The target was the response regulatory domain of histidine protein kinase 1 from *Candida albicans*, and the binder was a nanobody; residues are numbered sequentially along each chain.

Target sequence: RILLAEDNLLNYKVCLKHLDKLGYKADHAKDGVVVLDKCKELLEKDEKYDVILMDIQMPRKDGITATRDLKTLFHTQKKESWLPVIVALTANVAGDDKKRCLEEGMFDFITKPILPDELRRILTKVG

Starting nanobody sequence: DVQLQASGGGSVQAGGSLRLSCVASQNIFSLYAVGWYRQVPGSQRERVALIYRGHITYAGSVEGRFTISRDNAKNSIYLQMNNLKPEDSAVYYCRADLLNPYWGQGTQVTVSS

The two are predicted to dock like this:
């Protein structure tokens, strides 16, 4: 079960098509606040996302802050093992976004534009 | 409070092996992520290996040569480093992620050509 956090609708639709070709479906979150809300909704049903594809640059709550808040959420609920595998979606490798994601403890990252081969590689890693 | 104690560093010739250990003062079985990082003086710390909910990933520069493992009964993680290169010389830190990251004190690894 995949959650795709992407604020740009065109990027979302392209990524969704790539996921569909690989046999996956995904829910959508337009920002980090919606990410938290959707994870809370599933926790109330005793369910979880397995993977979050998390855009770092999002309005209201960016992907780094959302990751921290998710850790707090799942820790407070005593469901640390349910924390989704978080894969960052980063703009080009310019700047230090990659290092920030790794220091935050995210599992991995994908550089935009998101290519089908990179999605397959990451999703194969998480099983 | 979680306290991490890293050990096992030392000096070796290129091509040699070392095994690092990191012991936690508390049960780290339920932690989100545990891993090894390294830092060369004057550079930012880089991630070498991570166990994340049972999934393992490595930095590309060490894949195939380094192996991370966990022994929950001993509250420990390990880094087996094979075929060491001079570029692997650094201070190595273990890290455990709970609410806040916990870092071990570093252990020096020096690889001579």
């Amino acid at each position: 079960r995949i959650l795709l956090a992407e604020d740009n609708l065109l990027n979302y639709k392209v990524c969704l098509k790539h996921l569909d070709k690989l046999g996956y479906k995904a829910d959508h979150a337009k920002d980090g606040v919606v990410v938290l809300d959707k994870c809370k909704e599933l926790l109330e049903k005793d369910e979880k996302y397995d993977v979050i594809l998390m855009d770092i640059q999002m309005p209201r709550k960016d992907g780094i802050t959302a990751t921290r808040d998710l850790k707090t959420l799942f820790h407070t609920q005593k469901k640390e093992s349910w924390l989704p595998v978080i894969v960052a979606l980063t703009a080009n490798v310019a700047g230090d976004d990659k290092k920030r994601c790794l220091e935050e403890g995210m599992f991995d990252f994908i550089t935009k534009p998101i290519l089908p081969d990179e999605l397959r590689r990451i999703l194969t890693k998480v099983g | 409070d979680v306290q991490l104690q890293a050990s096992g560093g030392g000096s070796v010739q290129a091509g040699g092996s070392l095994r690092l250990s990191c012991v936690a003062s508390q049960n780290i079985f339920s932690l989100y992520a545990v891993g090894w990082y390294r830092q060369v003086p004057g550079s930012q710390r880089e991630r070498v290996a991570l166990i994340y909910r049972g999934h393992i990933t490595y930095a590309g520069s060490v894949e195939g040569r380094f192996t991370i493992s966990r022994d929950n009964a001993k509250n420990s993680i390990y880094l087996q480093m094979n075929n060491l290169k001079p570029e692997d010389s650094a201070v190595y830190y273990c890290r455990a992620d709970l609410l806040n990251p916990y870092w071990g004190q570093g252990t020096q690894v020096t690889v001579s050509s």

Every structure and every ranking described here was computed, and no binding has been measured in the laboratory.

Trial 1 made the substitution Y to F at position 32, in CDR1 of the nanobody. Toward the target, the variant was predicted to be the stronger binder, by a plain margin, and it became the current lead. In the starting design, Y32 lay against the target's K71, E80 and L83. F32 kept those contacts in the model and added F74 and H75. Elsewhere, the binder's D97 lost its salt bridge with K71, while H55 gained a hydrogen bond to the backbone of V126. The likely reason for the gain is that this largely greasy contact had little use for the tyrosine hydroxyl.

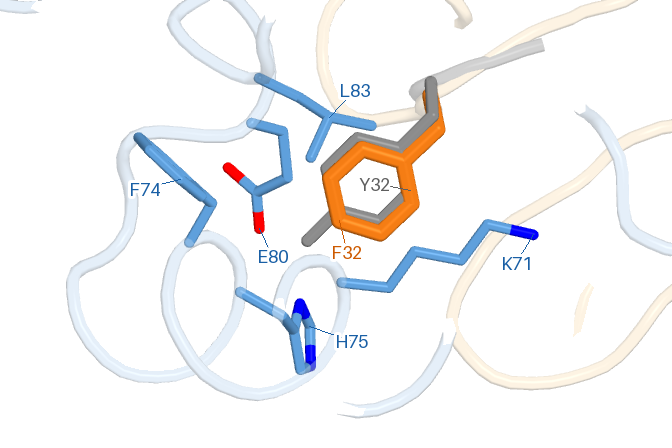
Close-up of Y to F at position 32, with the old side chain in gray, the new one in orange and the target's K71, F74, H75, E80 and L83 in blue. Only one of the repeated predictions is pictured each time, with dashes for its possible hydrogen bonds; some don't hold up in repeat predictions, and the text doesn't count them.

Trial 2 combined four substitutions: Y to D at position 52 and I to L at position 56, both in CDR2, with L to V at position 98 and L to R at position 99, both in CDR3. Predicted binding strength was far lower than for the current lead, which was retained. Y52 had rested on P84, V85 and F107 of the target and hydrogen-bonded to the backbone of P84, while L99 had covered K71, T72 and H75. The variant's own interface could not be modelled reliably, so its new contacts are unknown. A plausible reading is that two charges replaced side chains in mainly nonpolar contacts, with R99 also falling near the like-charged K71, but the trial does not separate the four changes.

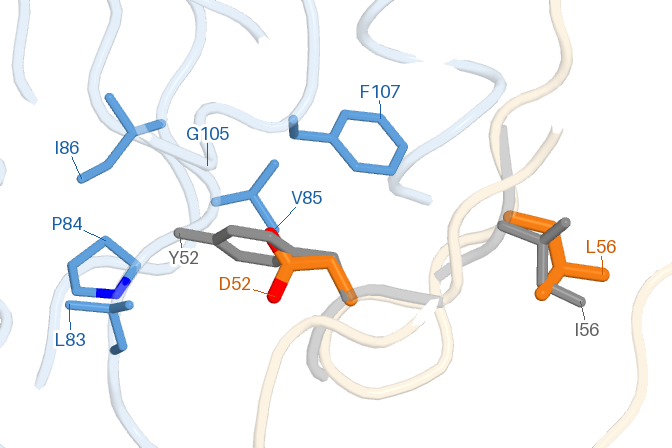
Close-up of Y to D at position 52 and I to L at position 56, laid onto the earlier design's pose, with the target's L83, P84, V85, I86, G105 and F107.

Trial 3 made the substitution T to N at position 57, in CDR2. If tested, the variant should come out ahead of the current lead, according to the prediction, and it took over that role. T57 had touched F107 and hydrogen-bonded to the target's K125. N57 kept both interactions and added hydrogen bonds to D108 and to the backbone of F107, along with packing against K125. The amide side chain probably suited this polar edge of the site because it could engage several partners at once.

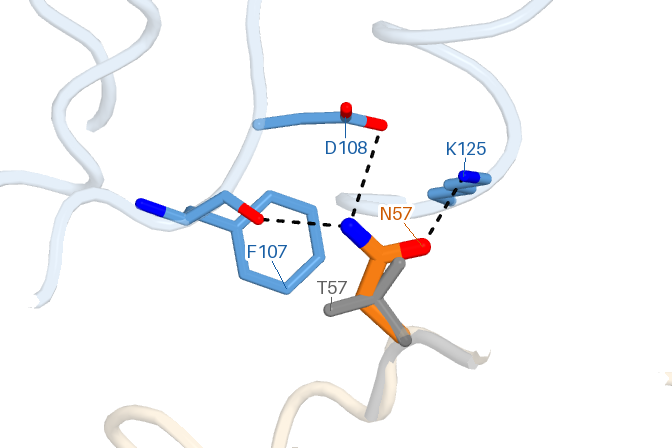
Close-up of T to N at position 57, with the target's F107, D108 and K125.

Trial 4 made the substitution H to W at position 55, in CDR2. Of the two, the current lead was the better predicted binder, and it was retained. H55 had packed against the target's V85, F107 and V126 and hydrogen-bonded to the backbone of V126. W55 held on to F107 and V126 but lost V85 and the hydrogen bond. The binder's R53 also lost its contact with W82, although R95 gained one with E103. It may be that the larger tryptophan was harder to accommodate here, since its extra surface brought no additional contact of its own.

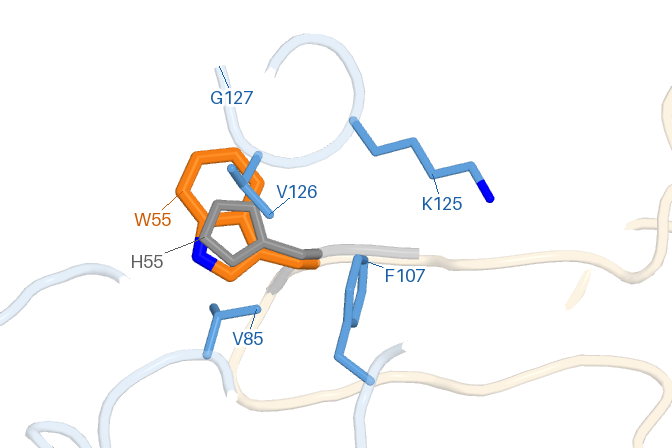
Close-up of H to W at position 55, with the target's V85, F107, K125, V126 and G127.

Trial 5 combined S to P at position 30, in CDR1, with R to H at position 53, H to Y at position 55 and N to I at position 57, all in CDR2. The target was predicted to find this variant a looser partner than the current lead, which stayed in place. P30 remained at the margin of the interface, near E80, as S30 had been. H53 kept the hydrogen bonds to the backbone of S81 and L83 but lost packing on W82, and Y55 lost the hydrogen bond to V126. I57 still packed on F107 and K125, and now on D108, but made none of the hydrogen bonds of N57. That loss of polar contact may have contributed, though the trial cannot assign the result to any one change.

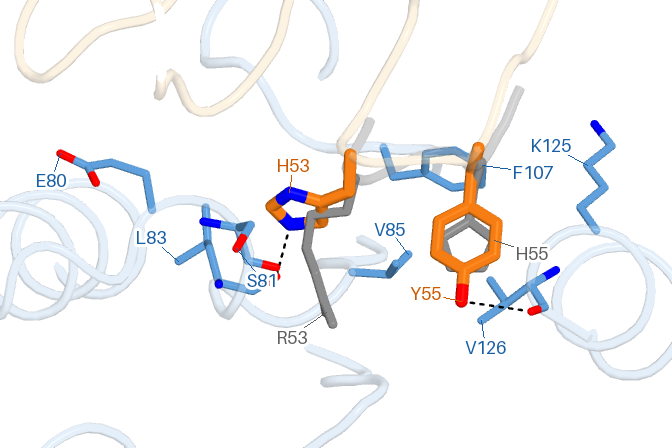
Close-up of R to H at position 53 and H to Y at position 55, with the target's E80, S81, L83, V85, F107, K125 and V126.

Trial 6 made the substitution R to G at position 95, in CDR3. Toward the target, the variant was predicted to be much the weaker binder, and the current lead was unchanged. R95 had hydrogen-bonded to the backbone of the target's E103, whereas G95 made no steady contact. D97 regained its salt bridge with K71, yet this did not rescue the prediction. The simplest inference is that glycine, having no side chain, could not replace the arginine's polar contact.

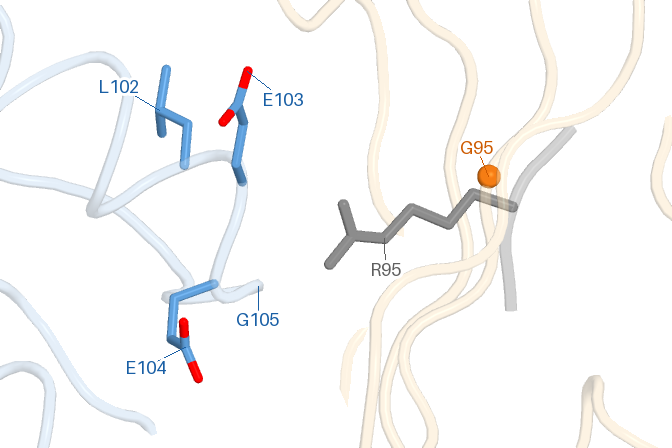
Close-up of R to G at position 95, with the target's L102, E103, E104 and G105.

Trial 7 made the substitution L to M at position 99, in CDR3. Predicted binding strength was about level with the current lead, which was kept. L99 had packed on the target's K71, T72 and H75; M99 kept T72 and H75 and lost K71. The two side chains are both nonpolar and similar in size, which probably explains why the exchange mattered so little.

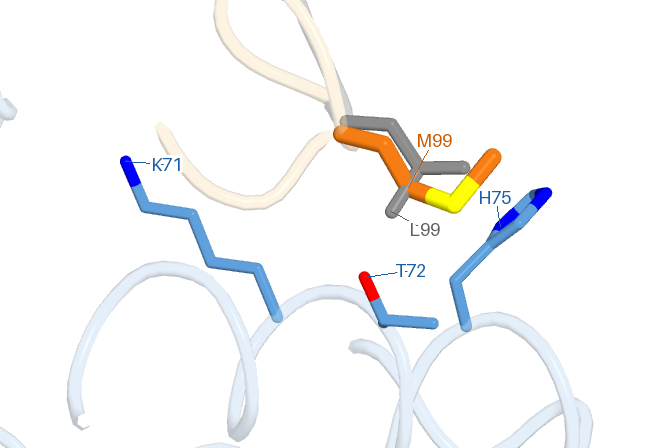
Close-up of L to M at position 99, with the target's K71, T72 and H75.

Trial 8 combined S to D at position 30 and F to Y at position 32, in CDR1, with H to R at position 55 and N to A at position 57, in CDR2. If tested, the variant should fall far behind the current lead, which was retained on that prediction. D30 stayed marginal, near E80. Y32 gained hydrogen bonds to the backbone of K71 and H75 but no longer packed on H75, and R55 kept the contacts of H55. A57 touched only F107, while the unchanged Y52 lost its packing on P84 and a hydrogen bond to the backbone of I86. Alanine's inability to hydrogen-bond through its side chain may be part of the explanation, but the four effects remain entangled.

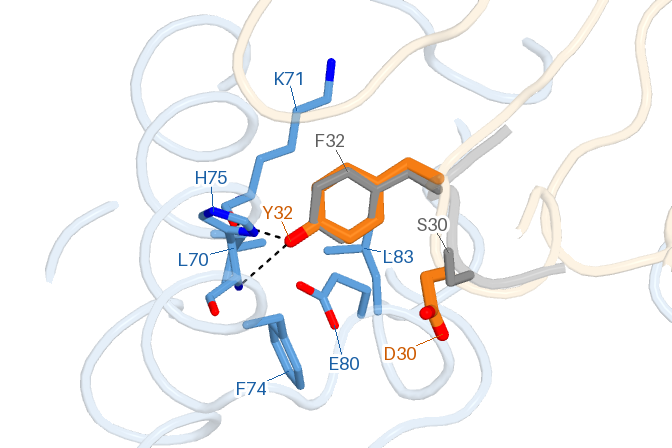
Close-up of F to Y at position 32 and S to D at position 30, with the target's L70, K71, F74, H75, E80 and L83.

Trial 9 made the substitution F to R at position 32, in CDR1. Of the two, the current lead was by far the better predicted binder, and it was retained. F32 had packed on five target residues, K71, F74, H75, E80 and L83; R32 packed only on L83 and sat close to K71. R95 gained a hydrogen bond to the backbone of L102, but H55 lost V85 and L98 lost H75. Repulsion between R32 and the like-charged K71, together with the lost aromatic packing, offers a reasonable explanation.

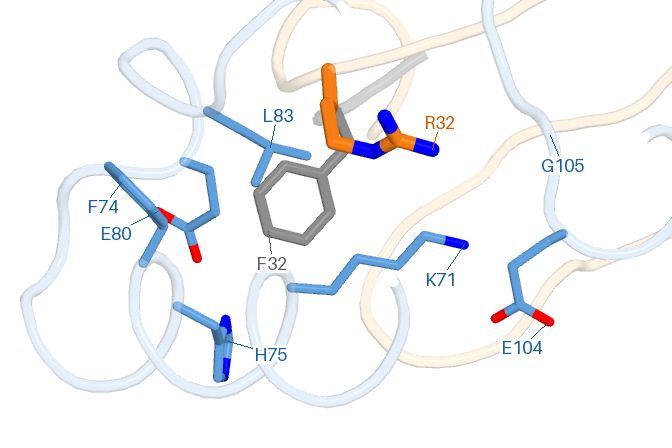
Close-up of F to R at position 32, with the target's K71, F74, H75, E80, L83, E104 and G105.

Trial 10 made the substitution D to T at position 97, in CDR3. The target was predicted to find the variant a looser partner, and the current lead did not change. D97 had only grazed G105, and T97 only grazed K71. Contacts this slight do not explain the result.

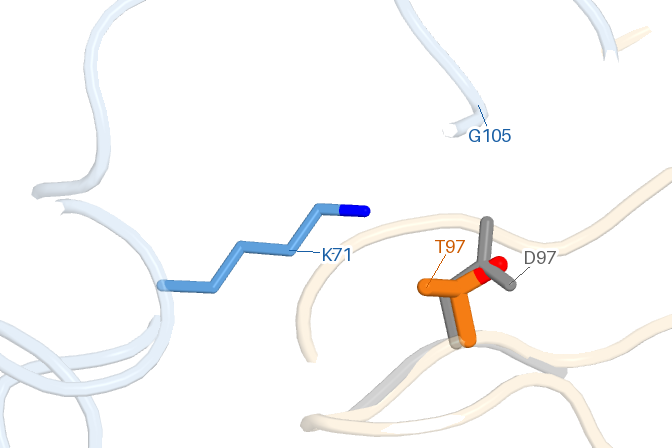
Close-up of D to T at position 97, with the target's K71 and G105.

Trial 11 made the substitution L to D at position 50, in CDR2. Toward the target, the variant was predicted to be far the weaker binder, and the current lead was retained. L50 had packed on F107; the variant's interface was not modelled with enough confidence to say what D50 would touch. A charged carboxylate is presumably a poor replacement for leucine against an aromatic ring.

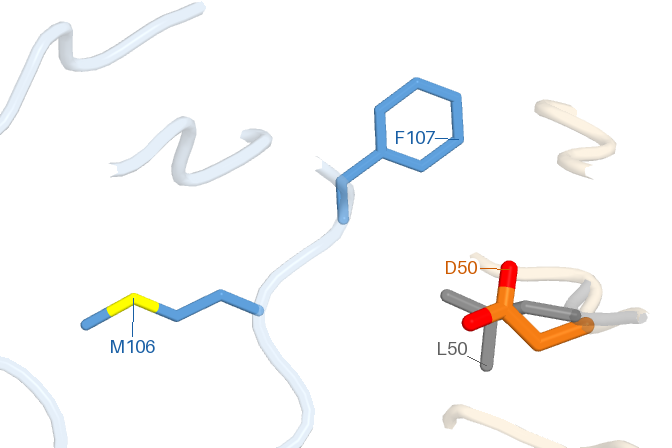
Close-up of L to D at position 50, laid onto the earlier design's pose, with the target's M106 and F107.

Trial 12 combined I to L at position 28 and F to S at position 29, in CDR1, with Y to F at position 52 and I to T at position 56, in CDR2. Predicted binding strength was plainly higher than for the current lead, and the variant, with all four substitutions, replaced it. Position 28 made no steady contact before or after, S29 came near E80 and S81, and T56 lay at the edge of F107 and K125. F52 gave up the hydrogen bonds of Y52 to the backbone of P84 and I86, kept its packing on P84, V85 and F107, and added L83. The more nonpolar ring may have suited these neighbours, but the gain belongs to the set.

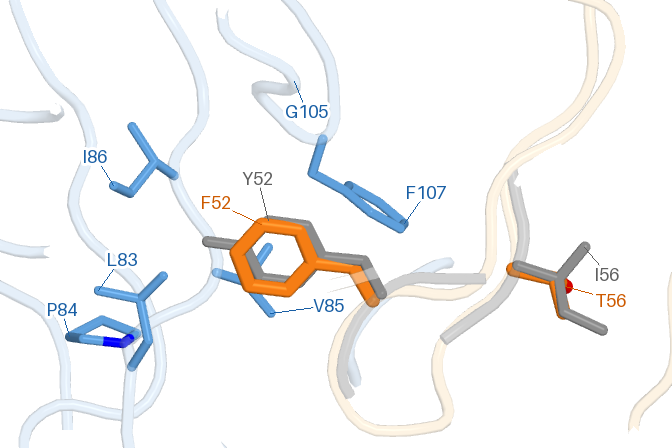
Close-up of Y to F at position 52 and I to T at position 56, with the target's L83, P84, V85, I86, G105 and F107.

Trial 13 made the substitution R to N at position 95, in CDR3. If tested, the variant should come out far behind the current lead, by this prediction, and the lead was kept. R95 had hydrogen-bonded to the backbone of E103, and N95 made no steady contact. The binder's Y37 and R47 gained packing on E103 and L102, but F32 lost K71, F74 and H75. Asparagine, though polar, is shorter than arginine and perhaps could not reach the same partner.

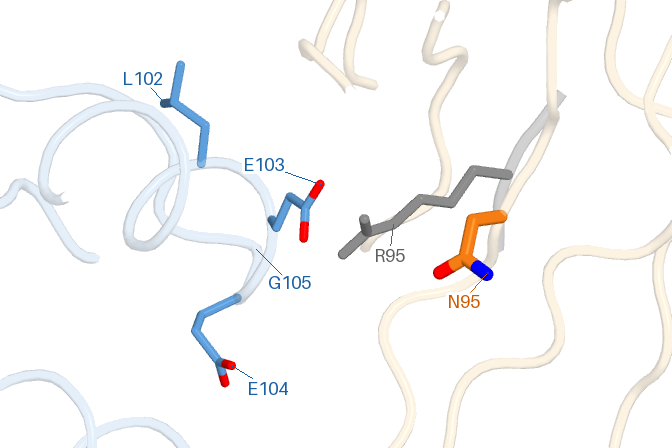
Close-up of R to N at position 95, with the target's L102, E103, E104 and G105.

Trial 14 made the substitution F to G at position 32, in CDR1. Of the two, the current lead was much the better predicted binder, and it was retained. All five target contacts of F32 disappeared with G32. D97 gained a salt bridge with K71, while F52 lost F107 and R53 lost K48. The absence of the aromatic side chain is the likely cause.

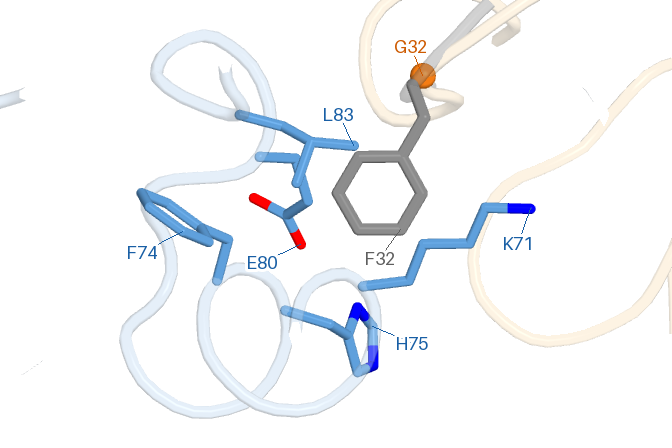
Close-up of F to G at position 32, with the target's K71, F74, H75, E80 and L83.

Trial 15 combined F to Y at position 32, in CDR1, with F to Y at position 52, T to I at position 56 and N to V at position 57, in CDR2. The target was predicted to find the variant a far looser partner, and the current lead stayed in place. Y32 gained hydrogen bonds to the backbone of K71 and H75 but lost packing on H75; Y52 regained one to the backbone of P84 but lost L83. I56 made no steady contact, and V57 kept its packing on F107 and K125 without any hydrogen bond. L50 also lost F107. The nonpolar valine may have contributed by removing polar contacts, but no single change can be blamed.

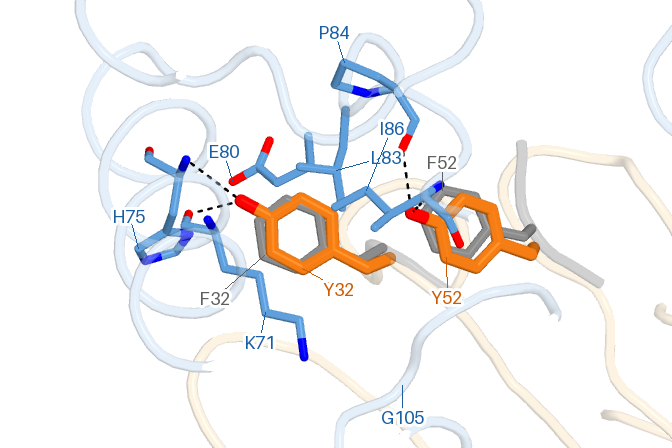
Close-up of F to Y at positions 32 and 52, with the target's K71, H75, E80, L83, P84, I86 and G105.

Trial 16 combined S to P at position 30, in CDR1, F to Y at position 52 and R to H at position 53, in CDR2, and N to P at position 100, in CDR3. Toward the target, the variant was predicted to be neither clearly stronger nor weaker, and the current lead was retained. P30 packed on E80, and Y52 recovered hydrogen bonds to the backbone of P84 and I86 while losing L83. H53 kept packing on S81 and L83 but lost K48, and position 100 made no steady contact in either design. R45 gained a salt bridge with E103, whereas F32 lost F74 and L98 lost H75. These gains and losses may have offset one another.

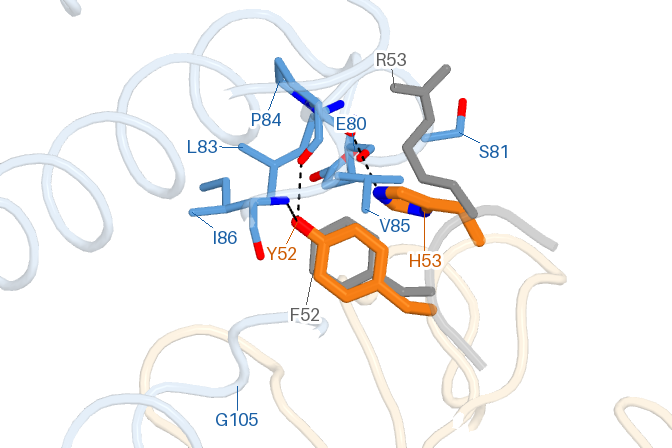
Close-up of R to H at position 53 and F to Y at position 52, with the target's E80, S81, L83, P84, V85, I86 and G105.

The best design overall was therefore the variant from trial 12, which carried F32, N57, L28, S29, F52 and T56. It was predicted to bind far better than the starting nanobody, although its modelled interface was only moderately confident.

Final nanobody sequence: DVQLQASGGGSVQAGGSLRLSCVASQNLSSLFAVGWYRQVPGSQRERVALIFRGHTNYAGSVEGRFTISRDNAKNSIYLQMNNLKPEDSAVYYCRADLLNPYWGQGTQVTVSS

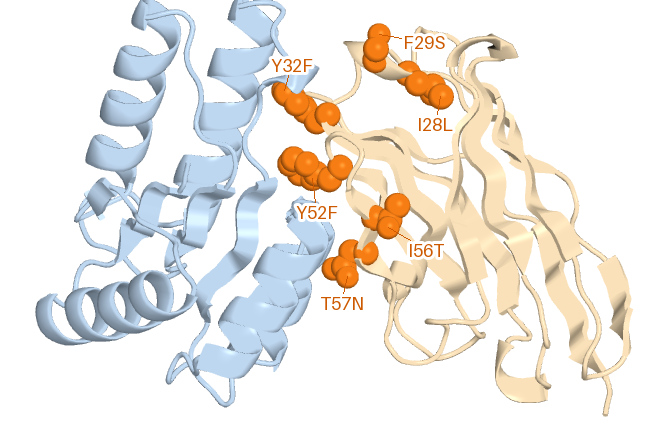
The whole final complex, with the target in pale blue, the binder in pale orange and the side chains that differ from the start as orange spheres.

Taken together, the predictions favored a binder that set an aromatic, uncharged side chain at position 32 against the target's K71, F74, H75, E80 and L83. Phenylalanine was preferred to tyrosine when tested alone, and arginine and glycine were both heavily disfavored. At position 50 they favored a nonpolar residue against F107 and opposed aspartate. Position 52 appeared to want an aromatic ring near L83, P84, V85 and F107, but the choice between phenylalanine and tyrosine was never isolated. Position 57 favored asparagine over threonine beside F107, D108 and K125; alanine, valine and isoleucine appeared only in weaker combinations. At position 95, arginine was strongly preferred for its contact with the backbone of E103, and neither glycine nor asparagine sufficed. Histidine was preferred to tryptophan at position 55, while position 99 tolerated either leucine or methionine beside T72 and H75. Aspartate was favored over threonine at position 97 for reasons the contacts leave open, and a salt bridge from it to K71 did not by itself mark a better design. The predictions thus favor keeping nonpolar and aromatic contacts at the centre, reserving hydrogen-bonding side chains for positions 57 and 95, and avoiding added positive charge near K71 or negative charge against F107.